# Varying a minibinder against a Phytophthora RNase H domain

The starting design was a three-helix, 90-residue minibinder modelled against the strands and neighbouring loops of an RNase H type-1 domain-containing protein from Phytophthora. All structures and binding effects here were computed, and no binder was made or tested.

Target sequence: MQPPTVEPDEKLLVVSFDGSARVKRSGGAYSAIVWSLPQWTVVSAASEYKADLTVNEAEYHGLLFGFKLGSDLDRGRLVICGDSNLVIRQMRGEIECKAPSLKLLRQKAIEQLRSWPEHEFSPCEKRLEPKR

Starting binder: MSDKEIIKLIKKDVKDNHEEAIKLINKLKSPAFKMKLLQKHQKDVAHYQNKAADESDTLEAFYKNLKKGLKSAIKDAKKMAKKLKEEEKQ

The predicted pose of the binder on its target:
Amino acid sequence: MQPPTVEPDEKLLVVSFDGSARVKRSGGAYSAIVWSLPQWTVVSAASEYKADLTVNEAEYHGLLFGFKLGSDLDRGRLVICGDSNLVIRQMRGEIECKAPSLKLLRQKAIEQLRSWPEHEFSPCEKRLEPKR
Amino acid sequence: MSDKEIIKLIKKDVKDNHEEAIKLINKLKSPAFKMKLLQKHQKDVAHYQNKAADESDTLEAFYKNLKKGLKSAIKDAKKMAKKLKEEEKQ
Repeated sequence: MQPPTVEPDEKLLVVSFDGSARVKRSGGAYSAIVWSLPQWTVVSAASEYKADLTVNEAEYHGLLFGFKLGSDLDRGRLVICGDSNLVIRQMRGEIECKAPSLKLLRQKAIEQLRSWPEHEFSPCEKRLEPKR
Repeated sequence: MSDKEIIKLIKKDVKDNHEEAIKLINKLKSPAFKMKLLQKHQKDVAHYQNKAADESDTLEAFYKNLKKGLKSAIKDAKKMAKKLKEEEKQ
């Protein structure tokens, strides 16, 4: 996937998120990064561990963590990317979110996005890669 | 030390670790190198968080083990930042 195009005088934030879970035990780590384009400056990054998470719950927590990191910044256009095909497709409305815990997390994410003027979910294949 | 106090220390140490890593990353000019370093560092921190959980029966042991991993992650991030900075001179 190519990096997003930034218009002249445009301020663009990119949030990337990730989550992982322990093998055969509940619990996992999640993380988020906020980039400012066009300079590709890392504005904020964070991670946390939480017990009692599945991998998909950790991915959603990563997404929400990204919104928390961005909440103190000027809110213009937002691009959101992550490795989780399930989370990206559920947030895009391409597949149904049935699990009660994931439905709650998705609803929280939708509510957070209402405060952003413009957003886009993008699959982050092998992470964000700037133009060569 | 109470669990509440240990949780605060964990959060502070992870936050300080990321802030140090961000300083290293933002000294690089290449966006590709910035991404490579940050992705590696975030993977290392996630690895050490999960590893500390696997090795620890108490919150105090978790913090002790995580603190050791956070030191390793930033040590490796510094080595990689130095290497990538040299490559930018090419």

Helix 2 supplied most of the interface. At one end, its Met35 and Leu38 met a hydrophobic target patch formed by Ile33, Trp35, Trp40 and Val42. At the other, its Gln49 and Ala53 lay against target Tyr49, and its Asp54 paired with target Arg22. Helix 1 ran alongside, setting His18, Ile22 and Asn26 against the target stretch from Val42 to Ser47, while Phe62 of helix 3 reached target Tyr49.

Each trial mutated the baseline, meaning the best binder so far, and was judged against it.

## 1. Gln49→Lys

With Gln49→Lys, the modelled interface deteriorated sharply. The helix 2 glutamine had rested against target Ala29, Glu48 and Tyr49, but the variant could not be placed reliably, so its contacts are unknown. A longer, charged side chain may fit poorly here despite the nearby glutamate. Glutamine stayed.

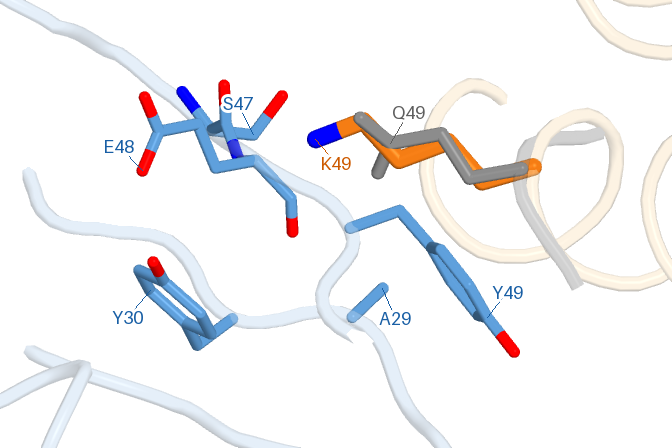
Gln49→Lys overlaid on the earlier pose, with the old side chain gray, the new one orange, and target residues including Ala29, Glu48 and Tyr49 blue. Throughout, dashed lines are the polar contacts of just the one model drawn; a bond that most other predictions lack is treated as absent in the text.

## 2. Ala46→Met

Ala46→Met improved the modelled interface and entered the baseline. Midway along helix 2, alanine had only grazed target Ser20 and Ala29. Methionine stretched across target Asp18, Gly19, Ala29, Tyr30 and Ser31, suggesting that its long, flexible side chain filled unused space. Binder Lys43 also gained a salt bridge to target Asp18.

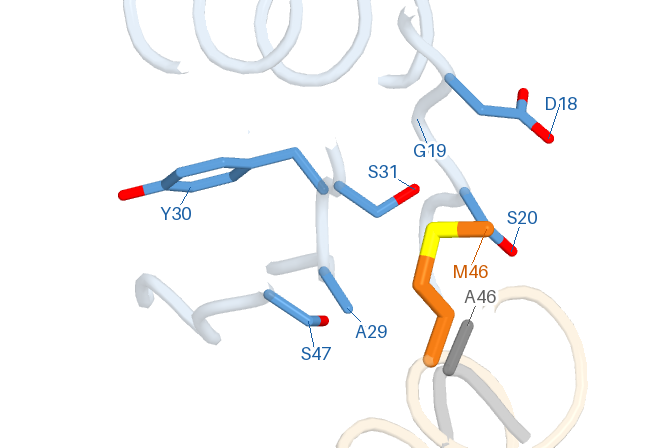
Ala46→Met with target Asp18, Gly19, Ala29, Tyr30 and Ser31.

## 3. Gln42→Asn and Ala53→Ser

Together, Gln42→Asn and Ala53→Ser were far inferior by the score, and both helix 2 mutations were dropped. The shorter asparagine still touched target Ser31 and Ile33 but lost glutamine's hydrogen bonds to the backbone of target Ala32 and Ala46. Serine gained a hydrogen bond to target Tyr49 while giving up alanine's packing and backbone hydrogen bond with target Arg22. Either loss could have mattered.

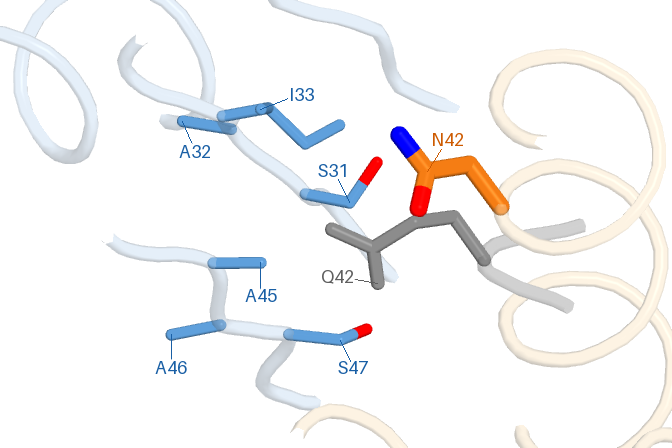
Gln42→Asn near target Ser31, Ala32, Ile33 and Ala46.

## 4. Ile22→Tyr and Met46→Asp

Pairing Ile22→Tyr with Met46→Asp made the modelled interface deteriorate greatly, so the baseline stood. On helix 1, tyrosine kept isoleucine's contact with target Val42 but lost target Ser44. Aspartate hydrogen-bonded to target Ser31, yet surrendered much of methionine's packing and brought a negative charge close to target Asp18. Repulsion and lost packing are plausible causes, although this trial did not separate the mutations.

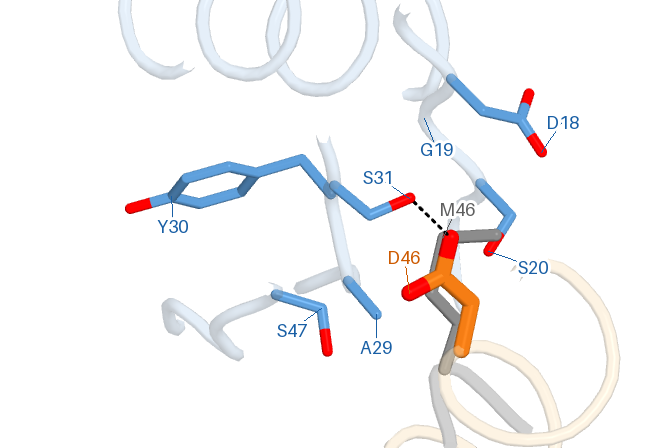
Met46→Asp beside target Asp18, Ala29 and Ser31.

## 5. Met46→Ile

By the score, Met46→Ile was inferior, and methionine was retained. Isoleucine reached most of the same target residues but missed Gly19, and binder Asn50 lost a hydrogen bond to target Ser20. Hydrophobicity alone seemed insufficient: a shorter side chain that branches near the backbone probably follows this surface less well.

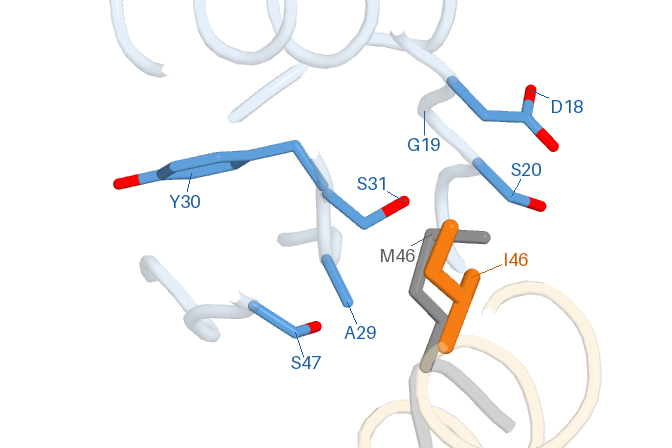
Met46→Ile with target Asp18, Gly19, Ser20 and Ala29.

## 6. His18→Lys

The modelled interface deteriorated with His18→Lys, which was not kept. Histidine on helix 1 had lain against target Ala45, Ala46 and Ser47, whereas lysine packed against only the alanines. A compact, flat ring may sit better on this strand than a flexible, charged chain.

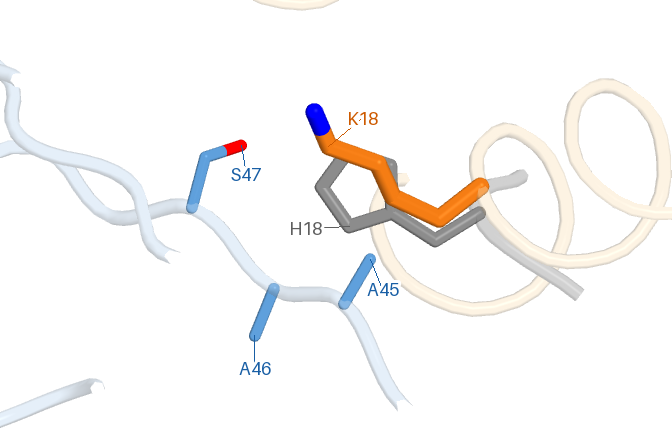
His18→Lys alongside target Ala45, Ala46 and Ser47.

## 7. Leu84→Phe

Leu84→Phe left the score about level and was not adopted. Neither side chain at this helix 3 position made lasting contact with the target, which probably explains the indifference. A new contact between binder Met35 and target Met1 brought no evident benefit.

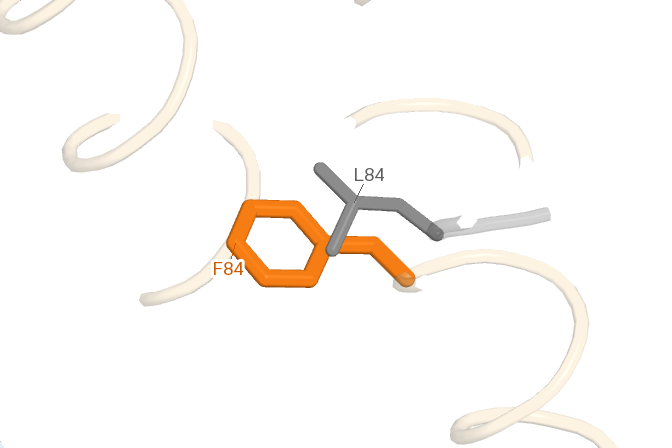
Leu84→Phe, with no target residue near enough to be drawn.

## 8. Ile25→Val

Ile25→Val was superior by the score and was carried forward. Both side chains merely brushed target Val42 from helix 1. Elsewhere, binder His18 exchanged packing for a hydrogen bond with target Ser47, and binder Gln49 lost hydrogen bonds to target Ser47 and Tyr49. These mixed shifts do not explain the gain.

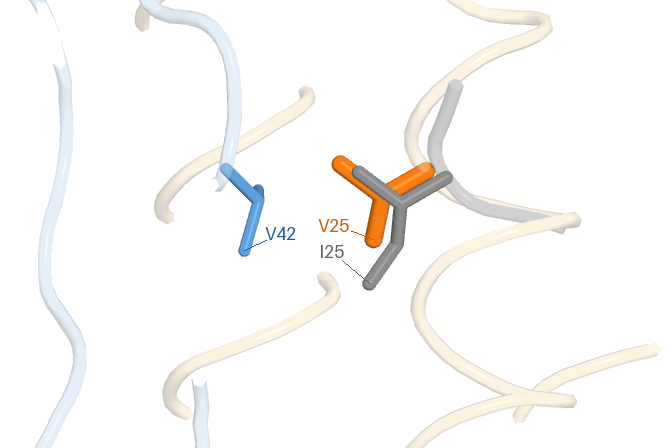
Ile25→Val next to target Val42.

## 9. Ala32→Trp

After Ala32→Trp, the modelled interface rated much the same, so alanine remained. Near the start of helix 2, alanine had touched target Pro130, and tryptophan extended that contact to target Leu128 and Glu129. Covering more of this region near the target's chain end apparently added little.

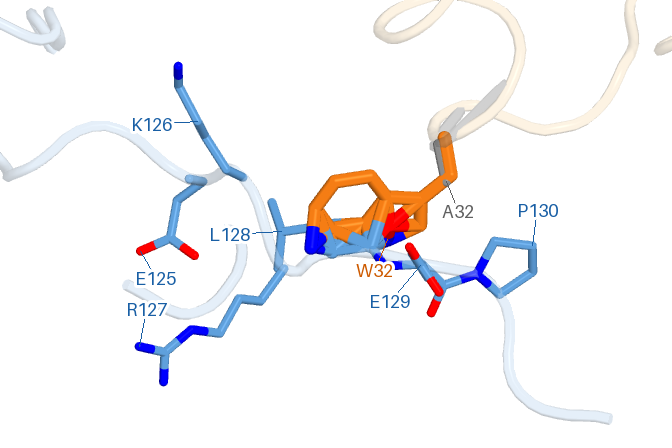
Ala32→Trp with target Leu128, Glu129 and Pro130.

## 10. Leu38→Ala and Gln39→Phe

When Leu38→Ala and Gln39→Phe were combined, the modelled interface improved, and both joined the baseline. Leucine had contacted target Ile33, Trp35 and Val42, of which alanine kept only Trp35. At the next helix 2 position, glutamine had scarcely reached target Ser16 and Ile33, whereas phenylalanine settled against both and against target Trp35.

The ring may have taken over the hydrophobic patch as alanine made room, but neither mutation was tried alone. The gain came even though binder Gln42 lost its hydrogen bonds to the target backbone.

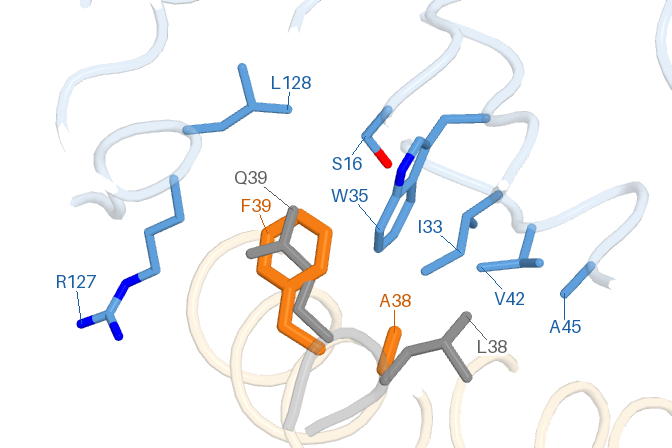
Leu38→Ala and Gln39→Phe with target Ser16, Ile33, Trp35 and Val42.

## 11. Gln42→Asn

On its own, Gln42→Asn was roughly equal by the score, and glutamine stayed. Both amides hydrogen-bonded to target Ser31 and lay against target Ser31 and Ile33. This casts suspicion on Ala53→Ser in trial 3, but the baselines differed: binder Gln42 no longer had the bonds to the target backbone that shortening had removed before.

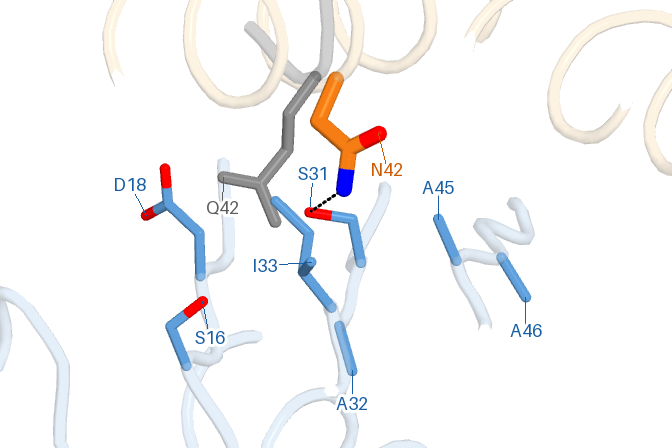
Gln42→Asn beside target Ser31 and Ile33.

## 12. Phe39→Tyr

Phe39→Tyr made no clear difference to the score and was set aside. Tyrosine preserved the ring's contacts with target Ser16, Ile33 and Trp35, reached target Glu125, and added hydrogen bonds to target Ser16 and Trp35. A hydroxyl must shed water to form such bonds, which may have cancelled their benefit.

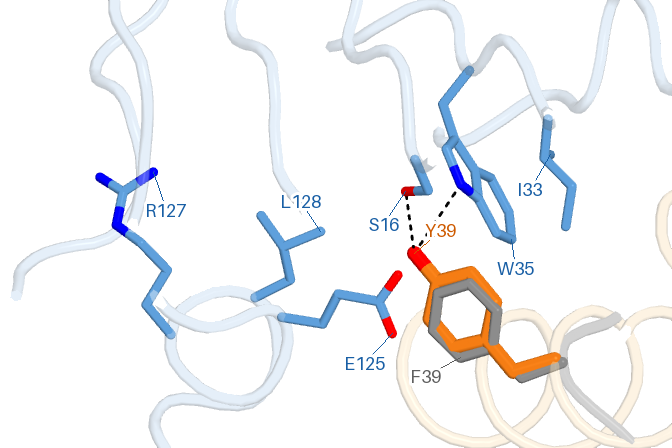
Phe39→Tyr among target Ser16, Ile33, Trp35 and Glu125.

## 13. Lys34→Arg and Met35→Ile

The modelled interface held about even under Lys34→Arg and Met35→Ile, and neither helix 2 mutation was kept. Arginine maintained lysine's hydrogen bonds to the backbone of target Gln39 and Trp40, trading packing against that tryptophan for a bond to target Thr41. Isoleucine retained methionine's contacts with target Trp35 and Trp40 but lost target Leu128. The conserved chemistry probably sufficed, though opposing effects cannot be excluded.

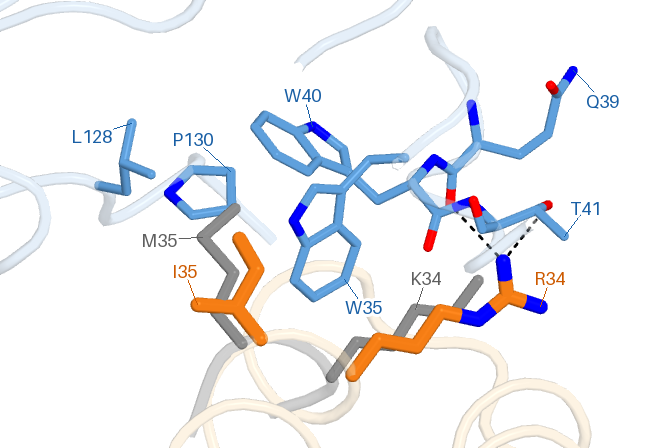
Lys34→Arg and Met35→Ile with target Trp35, Gln39, Trp40, Thr41 and Leu128.

## 14. Ile22→Ser and Asn26→Tyr

Ile22→Ser with Asn26→Tyr scored on a par with the baseline, which remained in place. Of isoleucine's target partners Val42, Ser44 and Ala45, serine kept only Val42. Tyrosine lost asparagine's hydrogen bond to the target Val42 backbone and just skimmed target Thr41. This part of helix 1 may contribute little, or new contacts, such as binder Val25 against target Trp35, may have compensated.

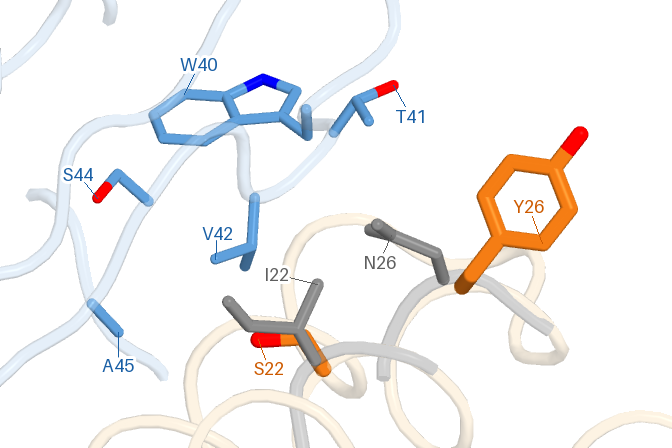
Ile22→Ser and Asn26→Tyr near target Thr41, Val42, Ser44 and Ala45.

## 15. Asp54→Pro

Asp54→Pro was neither superior nor inferior by the score, so aspartate stayed. Its salt bridge with target Arg22 gave way to simple packing against that residue. Proline usually disrupts helices, but the position late in helix 2 may have limited the cost, and salt bridges at an interface's edge often contribute little.

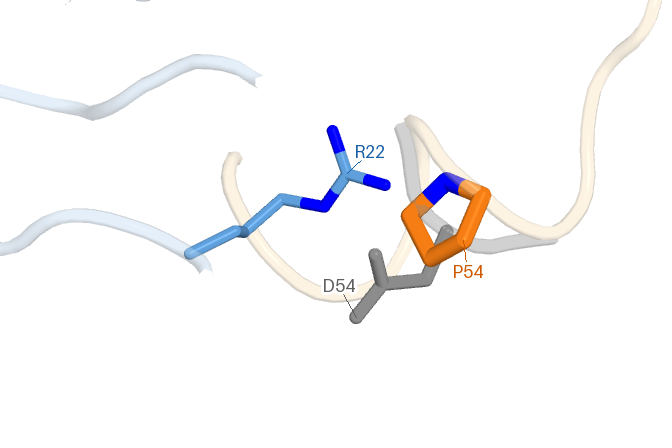
Asp54→Pro beside target Arg22.

## 16. Ile22→Tyr

With Ile22→Tyr alone, the modelled interface was comparable, and isoleucine was retained. Tyrosine still met target Val42 and Ser44 but not target Ala45. This tolerance points to Met46→Asp as the likelier cause of the deterioration in trial 4, although the baseline had since changed.

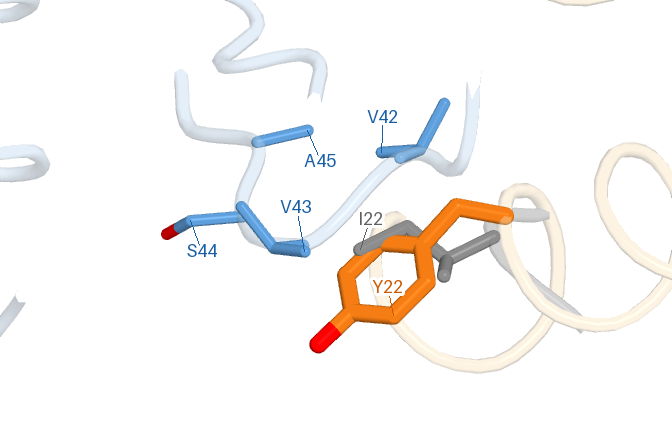
Ile22→Tyr with target Val42, Ser44 and Ala45.

## 17. Ala32→Glu

The score hardly moved with Ala32→Glu, which was not adopted. Alanine had only fleeting contact with target Pro130 in this baseline, and glutamate found no consistent partner. Like the tryptophan variant, this suggests that binder position 32 matters little.

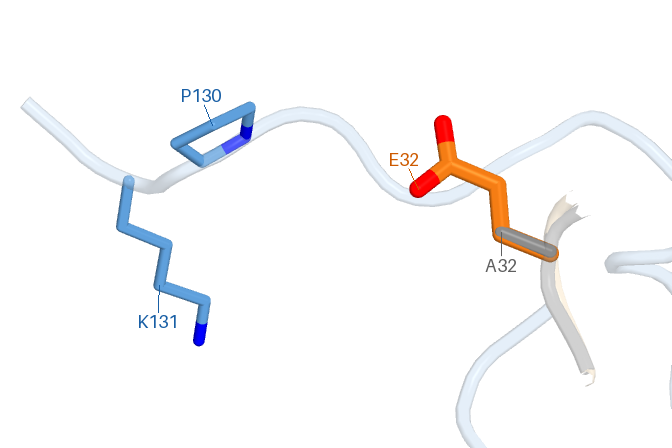
Ala32→Glu near target Pro130 and Lys131.

## The resulting design and what the target favors

The best design was the baseline set in trial 10, carrying Ile25→Val, Leu38→Ala, Gln39→Phe and Ala46→Met. It was far superior to the start by the score, and its interface was predicted with confidence.

Final binder: MSDKEIIKLIKKDVKDNHEEAIKLVNKLKSPAFKMKLAFKHQKDVMHYQNKAADESDTLEAFYKNLKKGLKSAIKDAKKMAKKLKEEEKQ

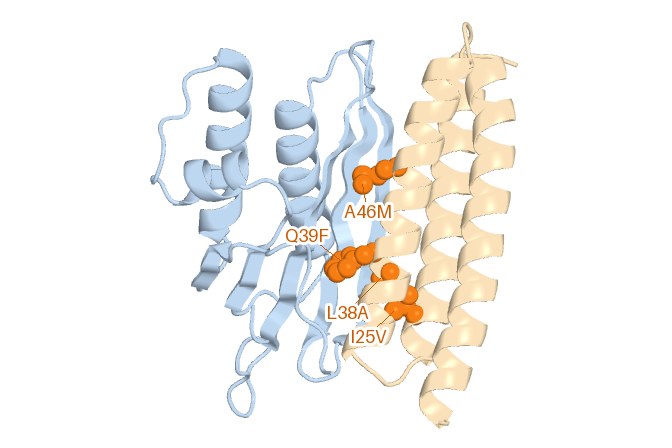
The whole final complex, with the target pale blue, the binder pale orange, and side chains that differ from the start as orange spheres.

The predictions favor a binder whose helix 2 carries the interface. At binder position 46, they prefer a long, flexible, nonpolar methionine reaching target Gly19, Ala29 and Tyr30. An aromatic ring at binder position 39, either phenylalanine or tyrosine, suits target Ile33 and Trp35 when accompanied by alanine at 38. They also favor the binder's neutral Gln49 against target Tyr49, its His18 ring along target Ala45 to Ser47 and, for unclear reasons, its Val25.

On the binder, the predictions argue against lysine at 18 or 49, against alanine, isoleucine and probably aspartate at 46, and against combining Asn42 with Ser53. Binder positions 22, 26, 32, 34, 35, 54 and 84 tolerated changes, some only tried in pairs, but offered no predicted gain.